# Mutations at a minibinder interface with an N-acetyltransferase domain protein

A loop aspartate, contacted by the starting binder through both side chain and backbone, marked this site on an N-acetyltransferase domain-containing protein from Lactobacillales. All structures and outcomes here were computed, and no affinity was measured.

Target sequence: MSSVYIKHAQVSDLTEIMKIISQAQAMLKADGSPQWQNGYPDTDTIKNDILAQQCWVLMVDGKIAGTATLIVADDPNYHDITNGQWQNNTDPYATIHRIAINPDYAGQHLGKIFVSNLISYSYQNGIRNFRIDTHQLNKRMQALAKSSGYVHRGKIYVSEPAVNHEDNARLAFELNL

Starting minibinder, 77 residues: GREEIKAEIARITAREQELQGIIASLQQQINDIDENYDPNDEEIKARRAELAEAKQAAKLEASALTNRRWALQRMLQ

A model of the two together, with the target as the first chain:
């Protein structure tokens, strides 16, 4: 029996969330992706997400199986999209950031379930447009975005710590409902 | 009331459009530097950094205004 649901993260969840983040950083390194390799996201980043009520956890049988940050706000990094354009660039959108699944729960389609639940929550709050960005070497996140109905829209740069500027290049994806 | 909210939305919209022009002009100046000057010249590097800082500041102001406009538009619903 498996109950699967999302809830807002609490500060008391921070240690377990950071364990999942650390595992995700290691997996991205093993996949050759430069994302999250310079200490980002750190504990303060996630704590601030929690305090802003933007951090969510995916619960499986009462245990934290994943984390994500859901932000309804304009992101200045998305203004400079190239190699394409956003379909909807006038209305509010929600962006999913810092999504990671505990690898102990791999193979259960939990990433898609998590994204679906975050979309449903946002939809009930009046949001009709959704964005995700990920590195071109992060094939897992690209597949998750595409399987969740997102469409590739172009290239943007993020403001993460990086040795080379090009390591901050991201594929940009959008879902319009 | 509603008329005050609509007037503020109009002011924000006008400033957003102005910032779009400012950002485009700053980007063009950066492009001109990159096309026409020695990237290792210390004065050129300093000027480029000033332009990049000004562009980033304009983008942050534009984004804050967009968020405020979205909040005001929601109040009219």
């Amino acid at each position: 029996m498996s109950s699967v649901y999302i809830k807002h993260a609490q500060v008391s969840d921070l240690t377990e969330i950071m364990k999942i983040i650390s595992q995700a950083q290691a997996m991205l390194k093993a996949d050759g992706s430069p994302q999250w390799q310079n200490g980002y996201p750190d504990t303060d980043t996630i704590k601030n997400d929690i305090l802003a009520q933007q951090c969510w956890v995916l619960m499986v049988d009462g245990k934290i199986a994943g984390t994500a940050t859901l932000i309804v706000a304009d992101d200045p990094n998305y203004h400079d999209i190239t190699n394409g354009q956003w379909q909807n660039n006038t209305d509010p959108y929600a962006t999913i950031h810092r999504i990671a699944i505990n690898p102990d729960y791999a193979g259960q389609h939990l990433g898609k379930i998590f994204v679906s639940n975050l979309i449903s929550y946002s939809y009930q709050n009046g949001i009709r447009n959704f964005r995700i960005d990920t590195h071109q070497l992060n094939k897992r996140m690209q597949a998750l975005a595409k399987s969740s109905g997102y469409v590739h829209r172009g290239k943007i740069y993020v403001s993460e710590p990086a040795v080379n500027h090009e390591d901050n290049a991201r594929l940009a994806f959008e879902l319009n409902l | 009331g509603r008329e005050e909210i609509k007037a503020e939305i109009a002011r924000i919209t006008a400033r957003e459009q102005e910032l779009q022009g400012i950002i485009a002009s700053l980007q063009q100046q950066i492009n001109d530097i990159d096309e026409n000057y020695d990237p290792n010249d210390e004065e050129i590097k300093a000027r480029r950094a000033e332009l990049a800082e000004a562009k980033q500041a304009a983008k942050l102001e534009a984004s804050a205004l967009t968020n405020r406009r979205w909040a005001l538009q929601r109040m009219l619903q």

The binder met the target with its second helix. Binder Ser63 and Asn67 hydrogen-bonded to that aspartate, Asp74. On one side, binder Lys55 and Lys59 formed salt bridges with target Asp80, and binder Leu60 rested against target Pro76. On the other, binder Trp70 lay across target Ala73, Asp74, Asp91, Pro92 and Tyr93.

## The loops at target Thr90 and Asp74

The first variant changed binder Arg69, which grazed target Thr90, to Lys. It ranked worse than the starting design. The lysine made no lasting contact, and binder Trp70 lost its hydrogen bond to the Thr90 backbone. Since the charge was unchanged, arginine's longer reach or broader hydrogen-bonding group probably mattered.

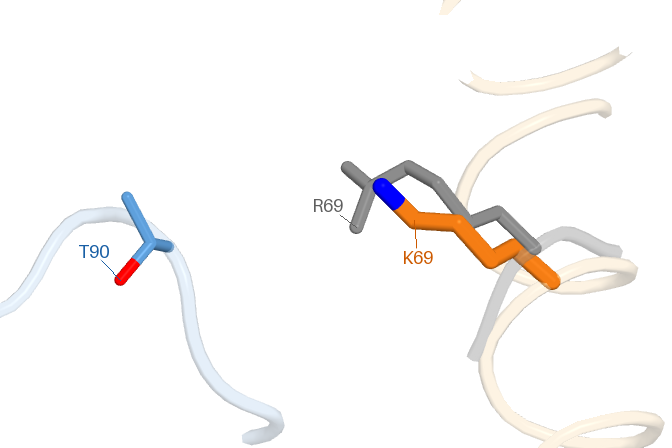
Binder Arg69 to Lys beside target Thr90, with the old side chain gray, the new one orange and the target blue. Dashes in these pictures mark polar contacts in a single prediction; a bond that most other predictions lack is treated as absent in the text.

The next variant combined binder Ala24 to Leu and Asn31 to Asp, both out of contact on helix 1, with Thr66 to Ala, which lay against target Asp74. Predicted binding was stronger, and all three mutations were carried forward. Ala66 still touched Asp74, and binder Ser63 and Asn67 now packed against it too. The smaller side chain may have let the helix settle closer, although its effect was not isolated.

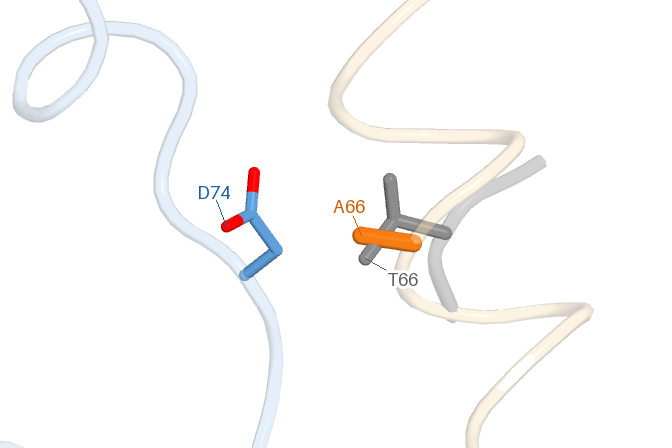
Binder Thr66 to Ala beside target Asp74.

Binder Asn67, which touched target Ala73 and hydrogen-bonded to the Asp74 backbone, was mutated to Phe. The variant ranked far worse than the best design so far. The binder adopted a different pose, with the ring against target Val72, Ala73, Asp74, Pro92 and Tyr93. This wider contact apparently could not replace a hydrogen bond that helped position the helix.

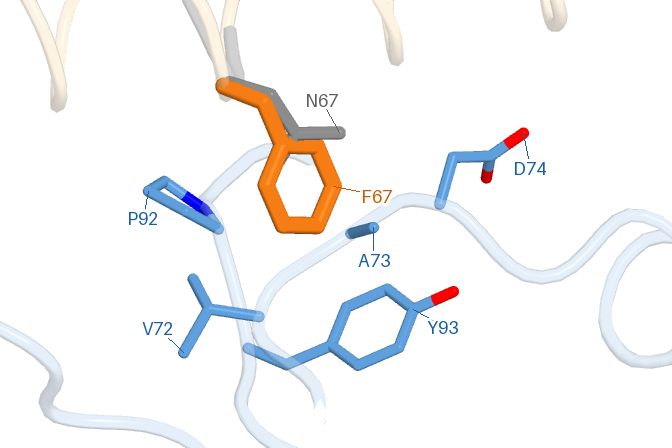
Binder Asn67 to Phe near target Ala73, Asp74 and Tyr93, with the old binder overlaid on the new pose.

## The span from target Asp80 to Thr90

Binder Glu16 to Met, Lys55 to Leu and Leu60 to Glu were tested together. Glu16 had no stable partner, Lys55 paired with target Asp80, and Leu60 touched target Pro76. The result was a much poorer predicted binder that could not be placed reliably. Removing a salt bridge and putting a charge beside the nonpolar proline ring were both plausible causes.

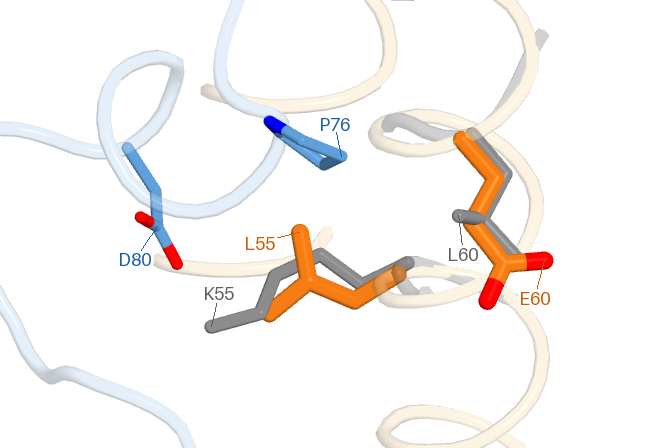
Binder Lys55 to Leu and Leu60 to Glu near target Pro76 and Asp80, overlaid on the earlier pose.

In the best design so far, binder Arg69 hydrogen-bonded to the backbone of target Thr90. Mutating Arg69 to His was computed to be highly unfavorable and left the pose uncertain. Histidine is shorter and mostly uncharged, so, like lysine, it probably could not reproduce arginine's approach to that backbone.

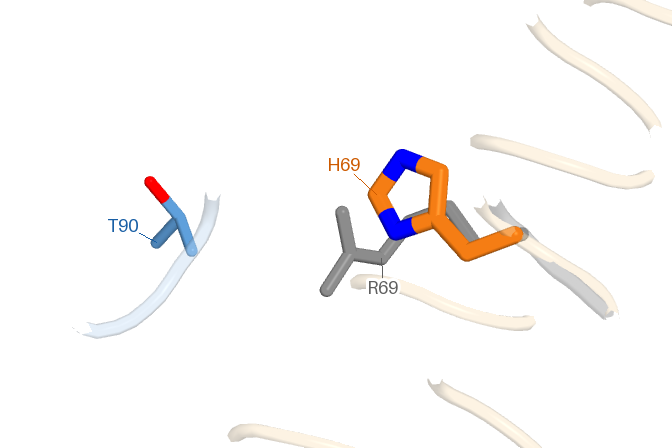
Binder Arg69 to His near target Thr90, overlaid on the earlier pose.

Another variant carried binder Ile23 to Val, Gln27 to His and Ser63 to Arg. Ile23 brushed target His79 and Asp80, Gln27 had no regular contact, and Ser63 hydrogen-bonded to target Asp74 beside Pro76. Predicted binding was much weaker, with no dependable placement. Arginine was likely too large for the serine's space, though the other mutations may have contributed.

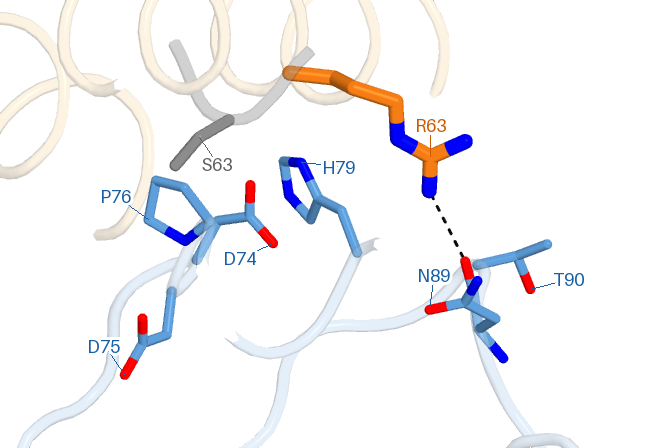
Binder Ser63 to Arg among target Asp74, Asp75, Pro76 and His79.

## The surface around target Pro76

Binder Lys55 to Ile, Lys59 to Asn and Leu60 to Phe replaced the lysines paired with target Asp80 and the leucine on target Pro76. This variant ranked far worse, and its position was unresolved. Loss of positive charge facing Asp80 was a likely reason, but could not be separated from the added bulk at position 60.

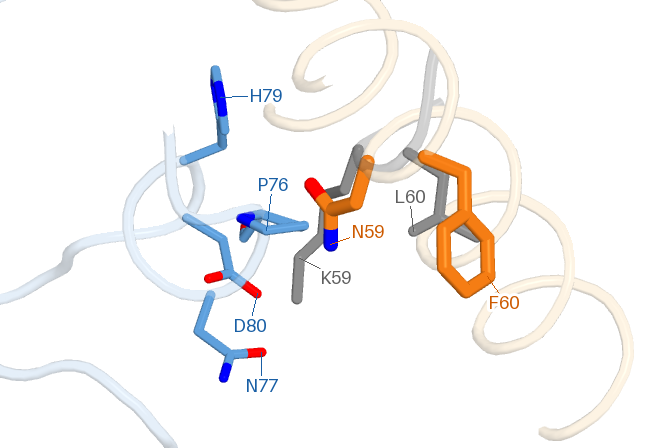
Binder Lys59 to Asn and Leu60 to Phe near target Pro76 and Asp80, overlaid on the earlier pose.

Binder Lys59 to Leu, Leu60 to Phe and Ser63 to Lys altered the residues around target Pro76, of which Lys59 also engaged target Asp80 and Ser63 target Asp74. The combination was computed to be strongly unfavorable, and no clear pose emerged. A lysine near Asp74 offered complementary charge, but probably could not fit where the short hydroxyl side chain had.

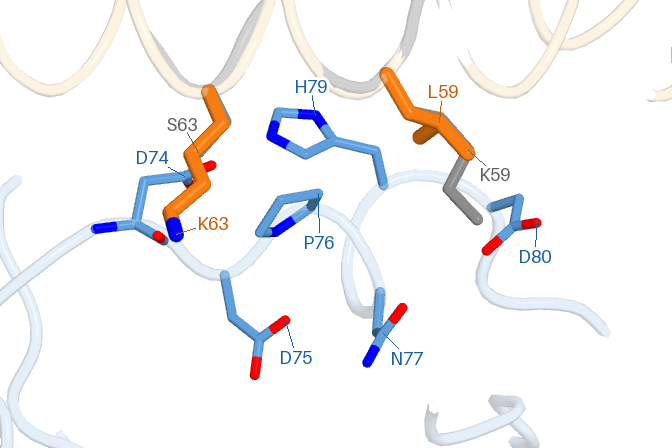
Binder Ser63 to Lys and Lys59 to Leu near target Asp74, Pro76 and Asp80, overlaid on the earlier pose.

Binder Gln20 to Asn, at a position without stable contacts, accompanied Leu60 to Trp and Ser63 to Trp, where the old residues met target Pro76 and Asp74, respectively. Predicted binding was far weaker. In a different pose, Trp60 covered target Val72 through Asp74, Pro92 and Tyr93, while Trp63 touched target Val72, Pro92 and Ile127 and hydrogen-bonded to the Asn125 backbone. The original arrangement seemingly lacked room for the rings.

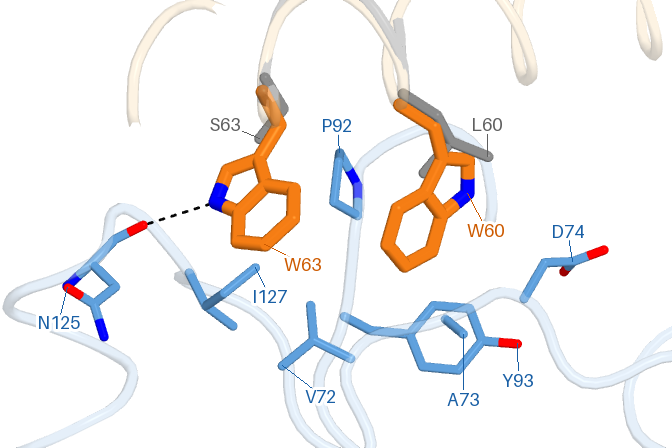
Binder Ser63 to Trp and Leu60 to Trp near target Val72, Pro92 and Asn125, with the old binder overlaid on the new pose.

## Target Asp74, His79 and their neighbors

Binder Lys59 to His, Ser63 to His and Trp70 to Tyr changed partners of target Asp80, Asp74 and the Pro92 loop, respectively. The variant was a far poorer predicted binder with no trustworthy pose. It reduced charge, enlarged the serine and shrank the aromatic surface at once, so no single cause could be assigned.

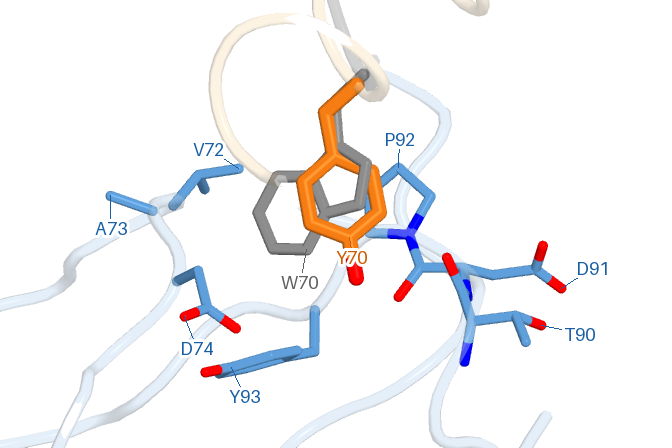
Binder Trp70 to Tyr near target Ala73, Pro92 and Tyr93, overlaid on the earlier pose.

Binder Ala62 to Gln, Ala66 to His and Asn67 to Met came next. Ala62 skimmed target His79, while Ala66 and Asn67 sat against target Asp74. The variant ranked much worse and could not be confidently positioned. Methionine, like phenylalanine, lacks the amide that bonded to the Asp74 backbone, and the enlarged neighbors may have added crowding.

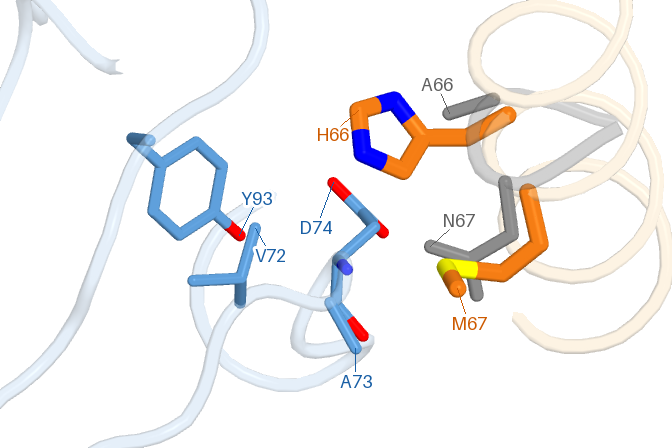
Binder Asn67 to Met and Ala66 to His near target Ala73 and Asp74, overlaid on the earlier pose.

Binder Gln20, on helix 1 with no persistent target contact, was mutated alone to His. Predicted binding became much weaker, and the pose was uncertain. The contacts did not explain this result.

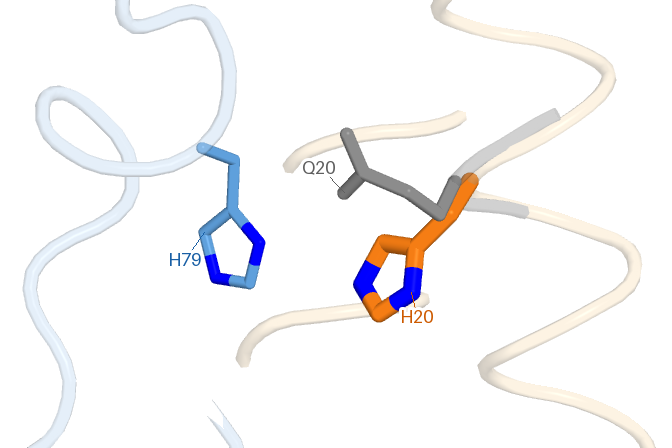
Binder Gln20 to His near target His79, overlaid on the earlier pose.

Binder Gln20 to Asp, at the same noncontacting position, was combined with Ala62 to Phe and Ala66 to Leu, where the alanines faced target His79 and Asp74. This set was computed to be very unfavorable. Phe62 pressed against His79 and Leu66 against Asp74, but binder Asn67 lost its packing with Asp74. Bulk may have held the helix away, although replacing Gln20 could also have been responsible.

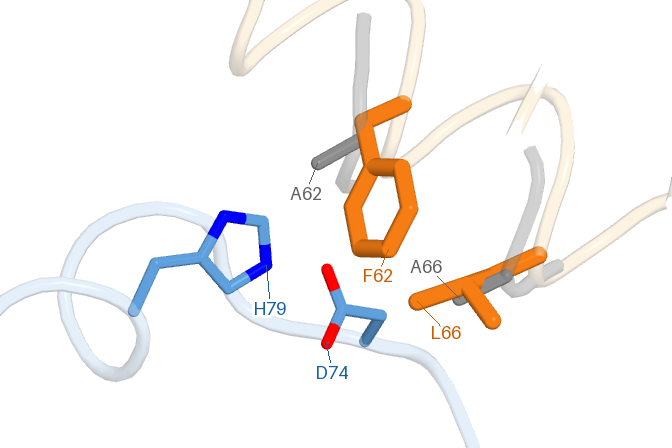
Binder Ala66 to Leu and Ala62 to Phe beside target Asp74 and His79.

## The edge from target Asn77 to Thr82

Binder Gln27, a helix 1 residue with no consistent target partner, was mutated to Arg. The variant was a better predicted binder and became the best design so far. Arg27 formed a salt bridge with target Asp80 and lay against Thr82. Binder Ala62 closed onto target His79, while binder Lys59 still touched Asp80 but lost its salt bridge. The long, positive side chain probably helped by linking helix 1 to this acidic edge.

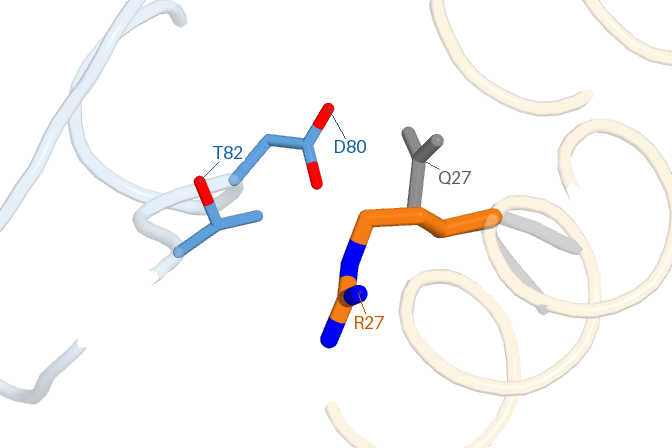
Binder Gln27 to Arg beside target Asp80 and Thr82.

On that background, binder Lys59 to Met, Leu60 to Arg and Ala62 to Thr were introduced. Lys59 had touched target Pro76 and Asp80, Leu60 target Pro76, and Ala62 target His79. The variant ranked far worse, and the binder shifted. Met59 retained only Pro76, Arg60 and Thr62 had no stable contacts, and binder Asn67 no longer packed against target Ala73 or Asp74. As with glutamate earlier, a charge at position 60 may have suited the proline poorly.

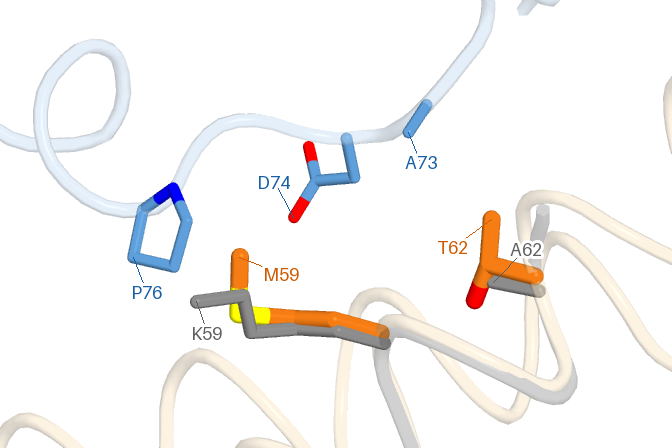
Binder Lys59 to Met and Ala62 to Thr near target Ala73, Asp74 and Pro76, with the old binder overlaid on the new pose.

Binder Ala10 to Glu, Gln17 to Glu and Gln56 to Met all replaced residues lacking sustained target contact. Predicted binding was essentially unchanged, and the mutations were not kept. Met56 only brushed target Asn77 and Ser159, and the glutamates found no partner, which may explain the small effect. Binder Asn67 lost its packing with target Ala73 and Asp74 without evident net cost.

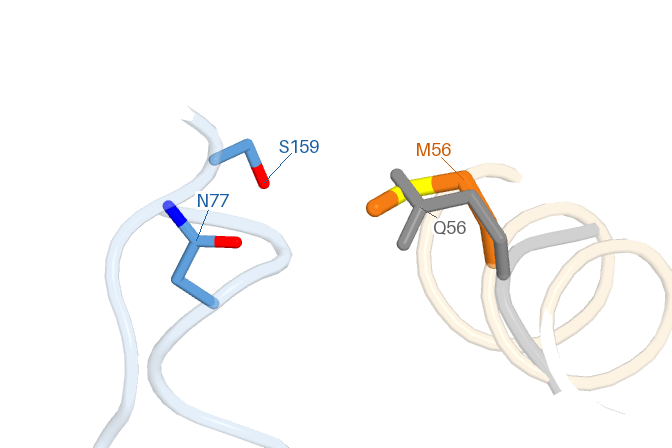
Binder Gln56 to Met beside target Asn77 and Ser159.

Binder Gln56 to Met was also tested with Glu16 to Met and Gly21 to Pro, again at positions out of contact. This variant ranked worse. Met56 grazed target Asn77, and the other new residues stayed clear. Binder Ile23 gained contact with target His79 and binder Lys59 regained its salt bridge to target Asp80, but binder Asn67 lost target Ala73. These mixed changes gave no clear explanation, though proline, which lacks a backbone amide hydrogen, may have disturbed helix 1.

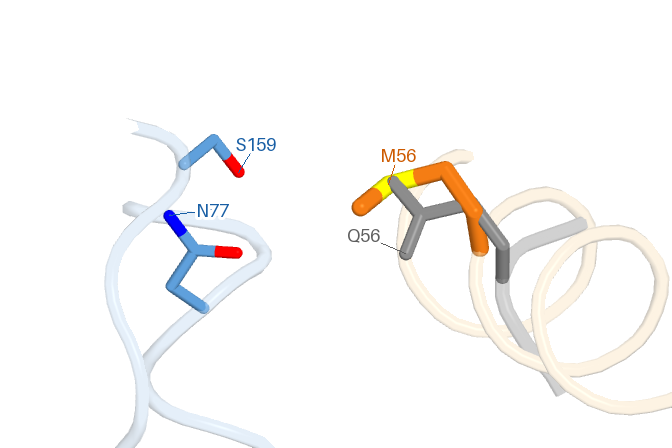
Binder Gln56 to Met, shown with target Asn77 and Ser159.

## The whole interface

The best design overall carried Ala24 to Leu, Gln27 to Arg, Asn31 to Asp and Thr66 to Ala. It ranked far better than the start, and its interface was predicted with confidence.

Final sequence: GREEIKAEIARITAREQELQGIILSLRQQIDDIDENYDPNDEEIKARRAELAEAKQAAKLEASALANRRWALQRMLQ

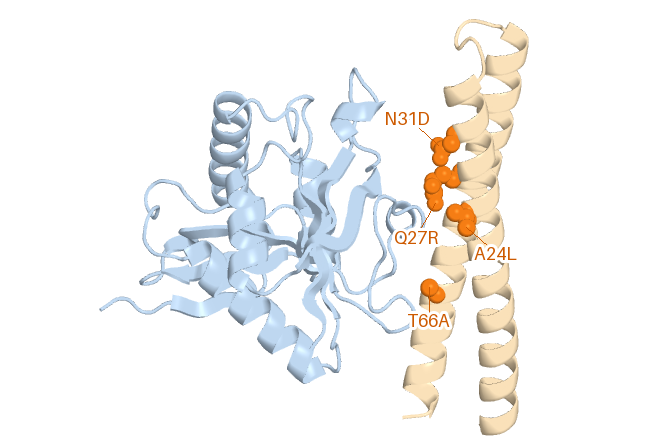
The final complex, with the target pale blue, the binder pale orange and side chains that differ from the start as orange spheres.

The predictions favored compact binder residues against the target Asp74 loop: Ser63 and Asn67 for hydrogen bonds, and Ala66 for close approach. Nearby, they favored nonpolar Leu60 on target Pro76 and small Ala62 on target His79. Long, positive side chains at binder positions 27, 55 and 59 suited target Asp80. At the other end, binder Arg69 reached the target Thr90 backbone, and Trp70 supplied a broad aromatic face for target Pro92 and its neighbors. Single mutations supported Arg27, Asn67 and Arg69, whereas the other preferences were inferred from contacts and combined mutations.

The predictions argued against bulky residues at the center of the contact helix, charge opposite target Pro76, and removal of the lysines facing target Asp80. They also suggested avoiding proline within helix 1 and keeping binder Gln20, even though it made no lasting contact with the target.